Engineer: The binder covers a patch of Schistosoma adenosine kinase where helices with exposed nonpolar side chains lie beside strands and loops rich in charged ones.

The target sequence is: MRNLPEGYVFGMGNPLLDILVDADDYMYERYELQKDNAILAEEKHMEIYEEIQKRKDAKYVAGGATLNTVKMIQWILQKPFVCSYVGCIGSDLPGKYIKNDCRGLDVLTDFQITTKPLKTGKVAILISENLRSMVTYLGAACDLSLAHIEQPHVWSLVEKAQVYYIAVSLNCVI

The starting minibinder, 65 residues long, is: MRRLRDVSFEELLELLDEAPAYDYVADPRGDTAEFEFSLRDPDGERVRVSVTLTREEYLELLERR

In silico complex, binder last:
Amino acid sequence: MRNLPEGYVFGMGNPLLDILVDADDYMYERYELQKDNAILAEEKHMEIYEEIQKRKDAKYVAGGATLNTVKMIQWILQKPFVCSYVGCIGSDLPGKYIKNDCRGLDVLTDFQITTKPLKTGKVAILISENLRSMVTYLGAACDLSLAHIEQPHVWSLVEKAQVYYIAVSLNCVI
Amino acid sequence: MRRLRDVSFEELLELLDEAPAYDYVADPRGDTAEFEFSLRDPDGERVRVSVTLTREEYLELLERR
Repeated sequence: MRNLPEGYVFGMGNPLLDILVDADDYMYERYELQKDNAILAEEKHMEIYEEIQKRKDAKYVAGGATLNTVKMIQWILQKPFVCSYVGCIGSDLPGKYIKNDCRGLDVLTDFQITTKPLKTGKVAILISENLRSMVTYLGAACDLSLAHIEQPHVWSLVEKAQVYYIAVSLNCVI
Repeated sequence: MRRLRDVSFEELLELLDEAPAYDYVADPRGDTAEFEFSLRDPDGERVRVSVTLTREEYLELLERR
């Protein structure tokens, strides 16, 4: 087992809560979705998140491409606090879920909490047969700011690291 | 599309070795992680494999690539 120092890997990206449900054809028709596709949410999709969160079969996974990688690296290495992660979340239950999941995996985090009227990012993942349709609302993830990153306690995570895994929020232009 | 569960690690490796490409989602929890693989079998049919892997198994999977 490789014995890496704390803070060796720094990750930054879009923290998103994945919400998985089994969907029927009606749901694909209602939201004009293809069964094997991934899109960003448009106005016509916005009701999907509240609808699926009411479902008893809903499964929640803390996600986002960069966070997924960071979580797996931390899991493989086993030594606590090797990886750190920075992103922006809302002051809401999905944001708390993401924070708690990272804490349970011993990932160091320093999330920005948006002050804008934005909710934590979410991905609706509709499963039918064996196909996935993903609808992403980036939300608070888009509000990650240089000001947060430059704070001494956050910047120390950047300075401590030797490996950087950073994804820019290319689709945050509205 | 076929769904496979209770697949041995050896059987998973055989499926992946015969696939031109594959994708997966992982959810790490404690000593193991839950994986859901999506691939095509040799006949071109879509296959989804739900499997729980140990760290050692996942690392071996990575080394084979």

How does it sit there?

Analyst: Its sheet and second helix lie against target M72, W75 and I76, while its N-terminus reaches the target loop holding E129 and N130. All the structures and outcomes we discuss are computed, not measured. Edited positions are always the binder's, and the residues they touch are the target's.

Engineer: Take D27E with Y58W. D27 rests on V61, and Y58 on M72, W75 and I76.

Analyst: That variant is a poorer predicted binder, so the starting design remains the current lead. W58 retains only I76, and E27 lies near D101, another negative charge. Poorer packing or repulsion could be responsible.

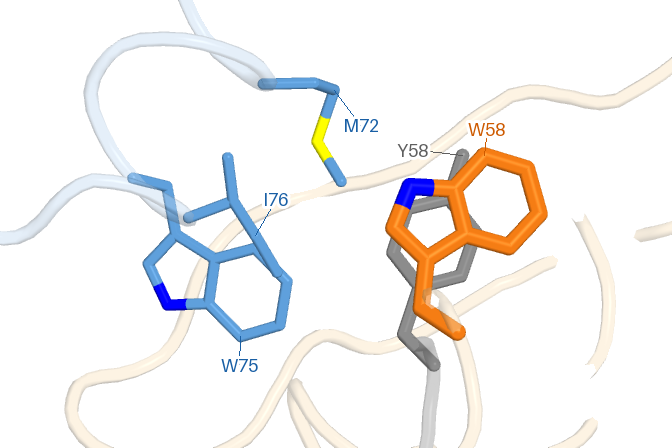
Y58W beside target M72, W75 and I76, with the old side chain gray, the new one orange and target residues blue. Only one of the repeated predictions is pictured each time, with dashes for its possible hydrogen bonds; the discussion ignores those that don't recur across predictions.

Engineer: What about R3G? The arginine hydrogen-bonds to the E129 backbone and leans on N130.

Analyst: It is expected to be a stronger binder and becomes the current lead. Glycine only grazes that loop, but binder M1 moves from N130 to L20 and I127, and binder R2 gains a backbone hydrogen bond to D22. Glycine's flexibility probably lets the tail resettle.

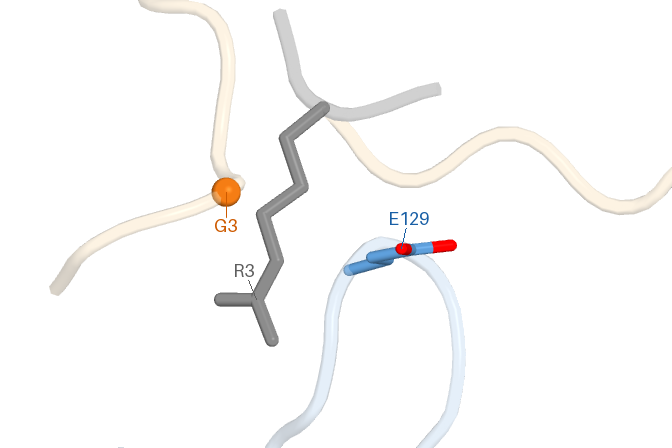
R3G near target E129, with the old binder laid onto the new pose.

Engineer: And R2K, V25I and S38N? R2 contacts D22, V25 only brushes R132, and S38 has no steady partner.

Analyst: Together they are predicted to stabilize the complex, and all three enter the current lead. K2 keeps the D22 contacts, I25 reaches V61, and N38 lies against R132, whose salt bridge switches from binder E36 to binder D23. Added packing may help, though no single edit can be credited.

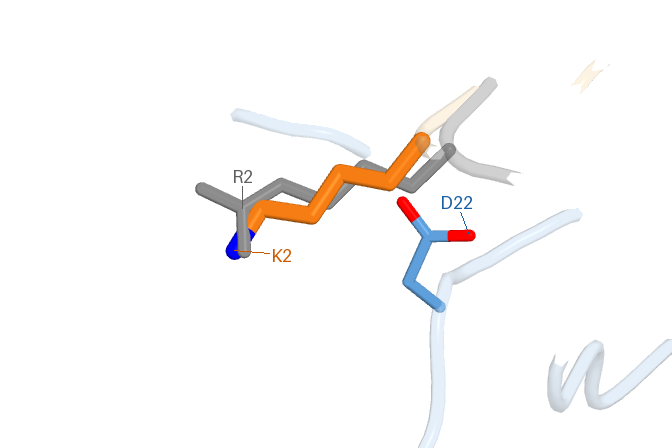
R2K beside target D22.

Engineer: Suppose Y58H alone replaces the tyrosine on M72, W75 and I76.

Analyst: The result is a much poorer predicted binder. Histidine touches the same residues, and binder R48 loses its hydrogen bond to the N130 backbone, which hardly explains so large a drop. Perhaps a smaller, more polar ring suits this greasy surface less well.

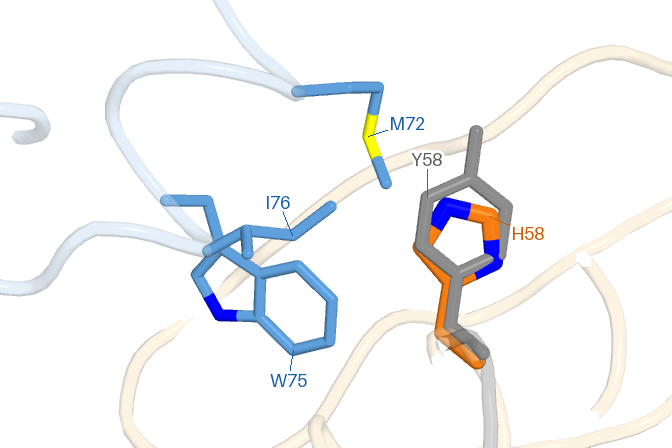
Y58H against target M72, W75 and I76.

Engineer: How do R29Q, A33N and E36W fare? R29 hydrogen-bonds to Y97, A33 sits on W75, and E36 pairs with K59.

Analyst: They are predicted to destabilize the complex greatly. N33 stays on W75, but Q29 has no lasting contact and the uncharged W36 scarcely meets K59. Binder M1 also leaves L20, V21 and I127. These losses may add up.

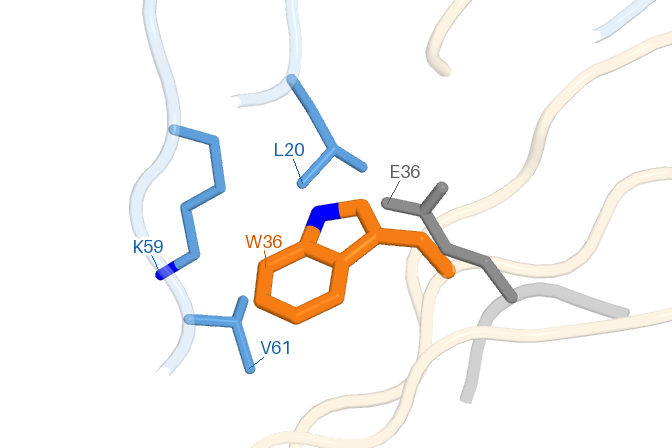
E36W near target L20, K59 and V61.

Engineer: Consider M1L with V47N. M1 lies across L20, V21, D22 and I127, while V47 only skims N130.

Analyst: Predicted binding is about the same, and the current lead stays. L1 keeps those contacts except I127, and N47 remains peripheral. Leucine seems an adequate nonpolar substitute.

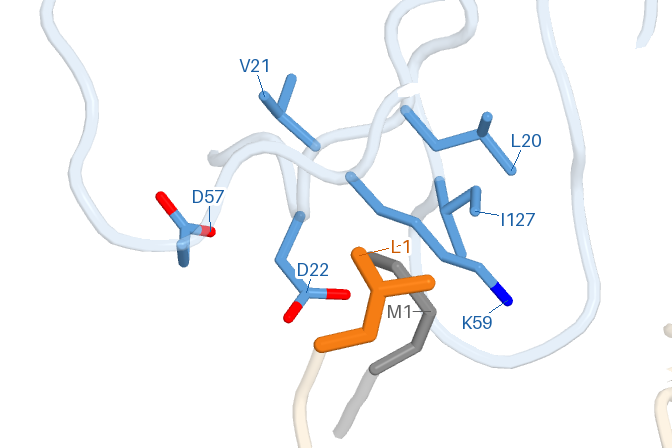
M1L among target L20, V21, D22, D57, K59 and I127.

Engineer: What if M1H replaces that methionine, along with I25Y and A33Y? I25 rests on V61, and A33 on W75.

Analyst: That variant is expected to be a far weaker binder. No reliable pose emerges, so its contacts are unknown. Large rings might crowd places that held smaller side chains.

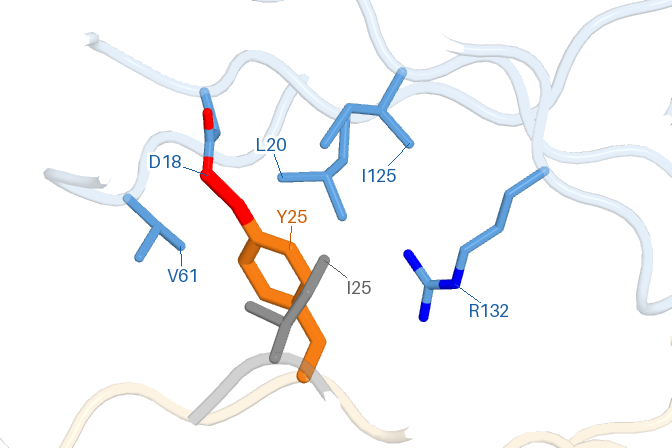
I25Y near target D18, L20, V61, I125 and R132.

Engineer: And P28L with R48K? P28 nestles among K71, M72, W75 and L105. R48 touches I127 and hydrogen-bonds to the N130 backbone.

Analyst: This is a much poorer predicted binder, with no trustworthy placement on the target. Proline's compact, rigid ring may fit that hollow better than leucine, but R48K could also contribute.

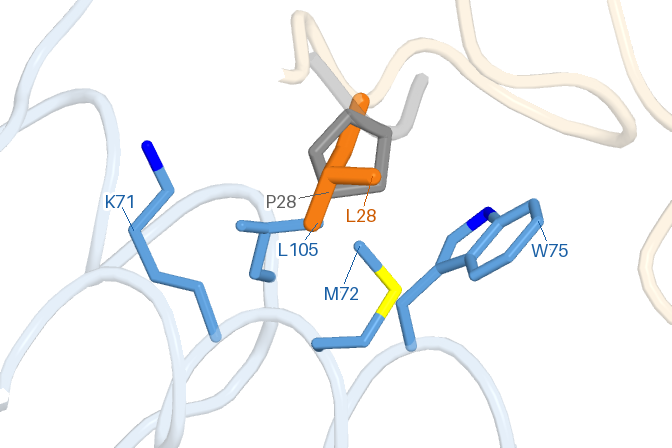
P28L among target K71, M72, W75 and L105.

Engineer: What happens with D27V, V47T and L53Y? D27 touches V61 near the like-charged D101. V47 and L53 merely graze N130 and W75, respectively.

Analyst: The set is predicted to destabilize the complex severely. The pose is too uncertain to reveal why. Removing a possibly repulsive charge is evidently not enough in this combination.

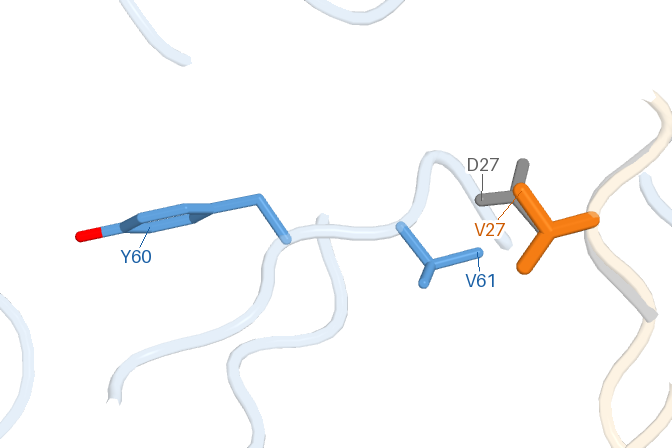
D27V beside target Y60 and V61.

Engineer: Take K2Q, R29K and R55F. K2 contacts D22, and R29 bonds to Y97. R55 hydrogen-bonds to the W75 backbone and lies along W75, I76 and Q78.

Analyst: Expect a much weaker binder. K29 gains a salt bridge to D101, but Q2 loses its hold, and F55 keeps only I76 and Q78. Phenylalanine's side chain cannot donate the hydrogen bond to W75, which may be part of the cost.

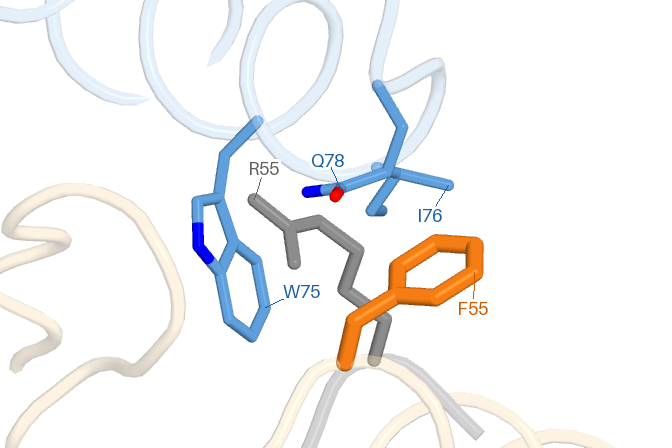
R55F beside target W75, I76 and Q78.

Engineer: What about R55H at that same site, with T32F and N38Y? T32 hardly reaches W75, and N38 lies on R132.

Analyst: The variant is an equally good predicted binder, roughly, and the current lead is kept. H55 preserves arginine's contacts and adds a hydrogen bond to W75. F32 makes a backbone hydrogen bond to W75, and Y38 stays on R132, while binder R46 and R48 lose contacts with N130. Hydrogen bonding may matter more than a full charge at position 55.

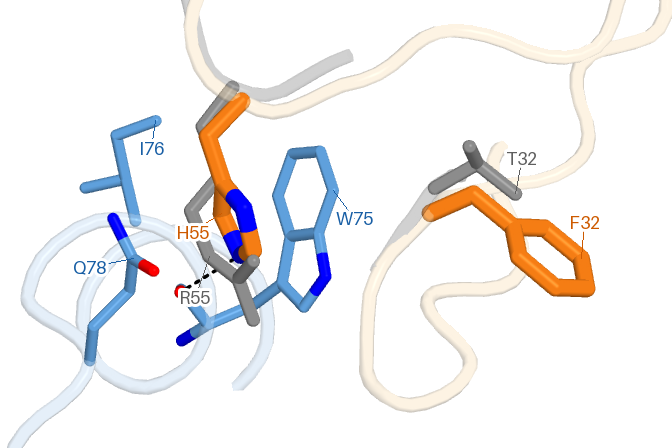
R55H and T32F near target W75, I76 and Q78.

Engineer: And D31K with L59Y? D31 is at the fringe of W75, and binder L59 rests on I76.

Analyst: The pair makes a far poorer predicted binder. K31 stays marginal, and Y59 keeps I76 while adding a hydrogen bond to its backbone, so the local contacts don't explain it. Binder M1 does leave L20, V21 and I127, possibly reflecting a shifted fit.

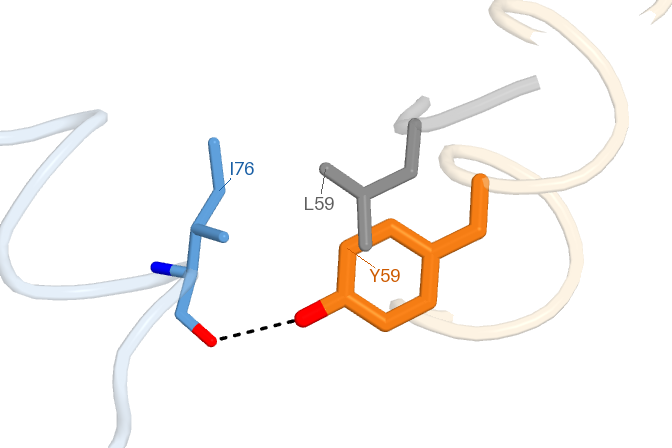
L59Y beside target I76.

Engineer: How does R40M do? R40 forms a salt bridge with D36.

Analyst: It is predicted to destabilize the complex. Methionine finds no steady partner, and binder N38, R46 and R48 lose contacts around N130 and R132. The charge pair probably helps hold this edge in the current lead.

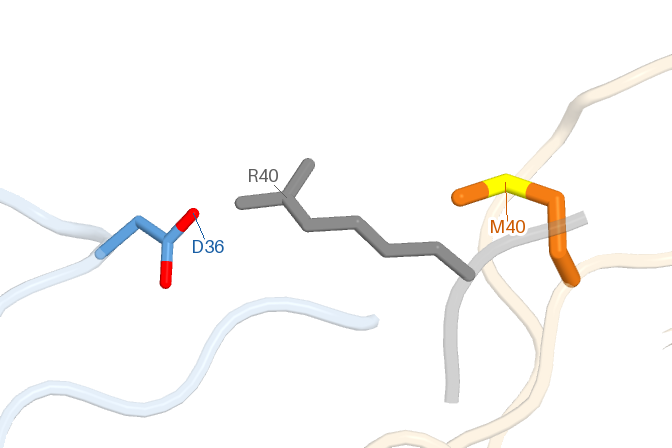
R40M near target D36.

Engineer: Consider A26F with R55E. A26 sits on M72, and R55 bonds to the W75 backbone.

Analyst: That variant is expected to be a much weaker binder, and it has no dependable pose. Phenylalanine may be too bulky, and glutamate's side chain cannot normally donate a hydrogen bond. Either could be the cause.

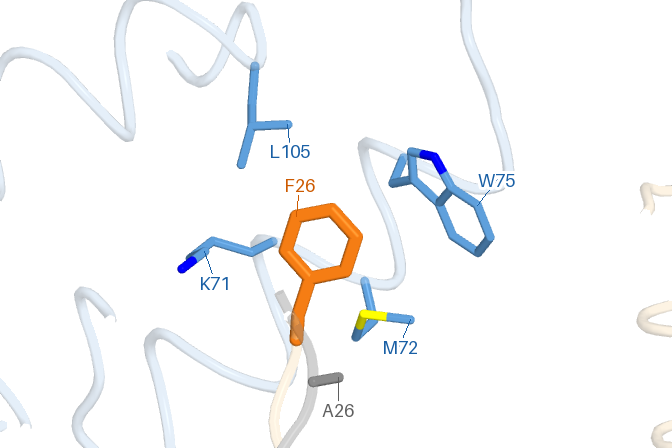
A26F near target K71, M72, W75 and L105, with the variant laid onto the earlier design's pose.

Engineer: What of D23E, R40L and Y58R? D23 pairs with R132, R40 with D36, and Y58 covers M72, W75 and I76.

Analyst: They are predicted to destabilize the complex heavily. Both salt bridges disappear, R58 touches only W75, and binder A26 comes off M72. The charge pairs and nonpolar packing probably both suffer.

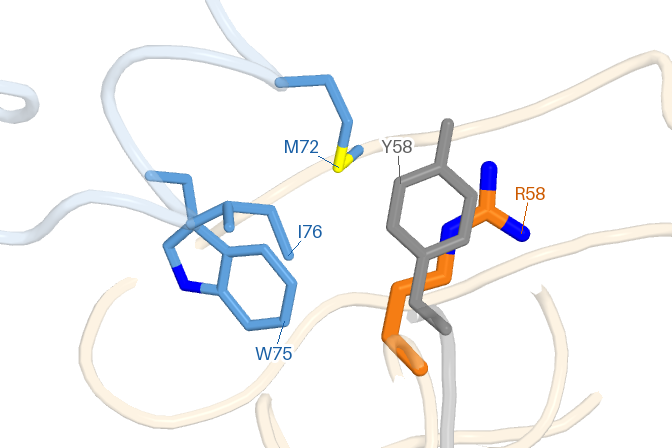
Y58R against target M72, W75 and I76.

Engineer: And A26P with R48A? A26 touches M72, while R48 lies on I127 and N130, bonding to the latter's backbone.

Analyst: This is a better predicted binder and becomes the current lead. P26 contacts N68 as well as M72. A48 rests on L131 and pairs backbone to backbone with N130. Binder G3 now hydrogen-bonds to D22 and N130, and binder L4 replaces M1 on I127. A smaller residue at 48 may let the backbones approach, although proline could equally supply the gain.

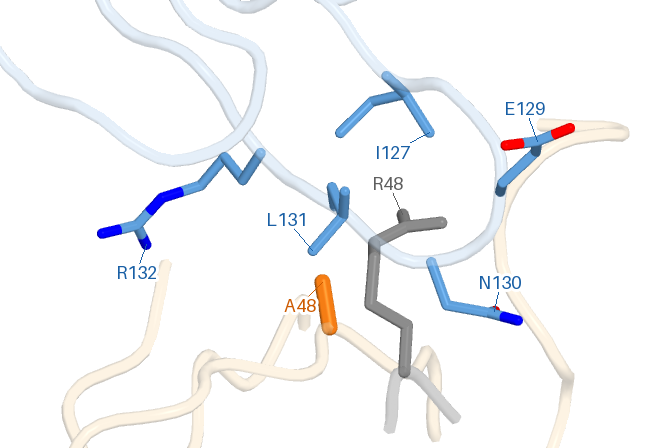
R48A near target I127, E129, N130, L131 and R132.

Engineer: Which design is best overall?

Analyst: That one, carrying R2K, R3G, V25I, A26P, S38N and R48A. It is expected to be a far stronger binder than the start, and its interface is modelled with confidence.

Its sequence is: MKGLRDVSFEELLELLDEAPAYDYIPDPRGDTAEFEFNLRDPDGERVAVSVTLTREEYLELLERR

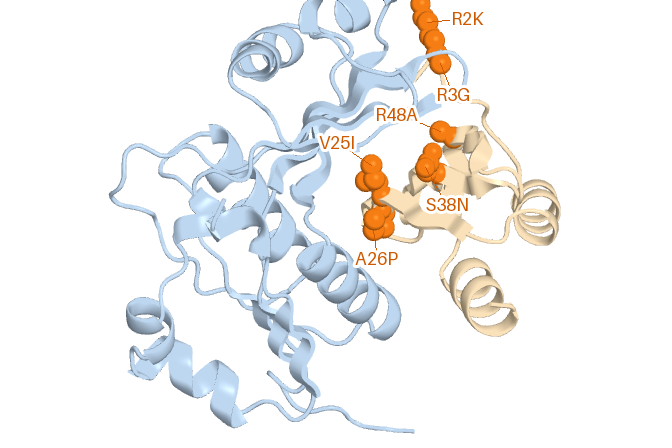
The final complex, with the target pale blue, the binder pale orange and side chains that differ from the start as orange spheres.

Engineer: So what does this target want from a binder?

Analyst: The predictions favor close nonpolar cover of target M72, W75 and I76, supplied by binder P26, P28, A33, F35, Y58 and L59. Tyrosine is the preferred residue at 58, and position 55 seems to need a hydrogen-bond donor for the W75 backbone, either arginine or histidine.

Around target D22 and N130, they favor backbone hydrogen bonds, with glycine at binder position 3 and, alongside P26, alanine at 48. Methionine or leucine at 1 suits target L20 and V21, and isoleucine at 25 suits V61. At the rim, binder D23 and E36 complement target R132, and binder E34 complements K59. Binder R40 is worth keeping, although its bridge to target D36 is not evident in the final model.

The predictions argue against histidine at 58 and methionine at 40. Less certainly, because those edits came in groups, they discourage large rings at 25, 26, 33 and 59, replacing P28, tryptophan or arginine at 58, and phenylalanine or glutamate at 55.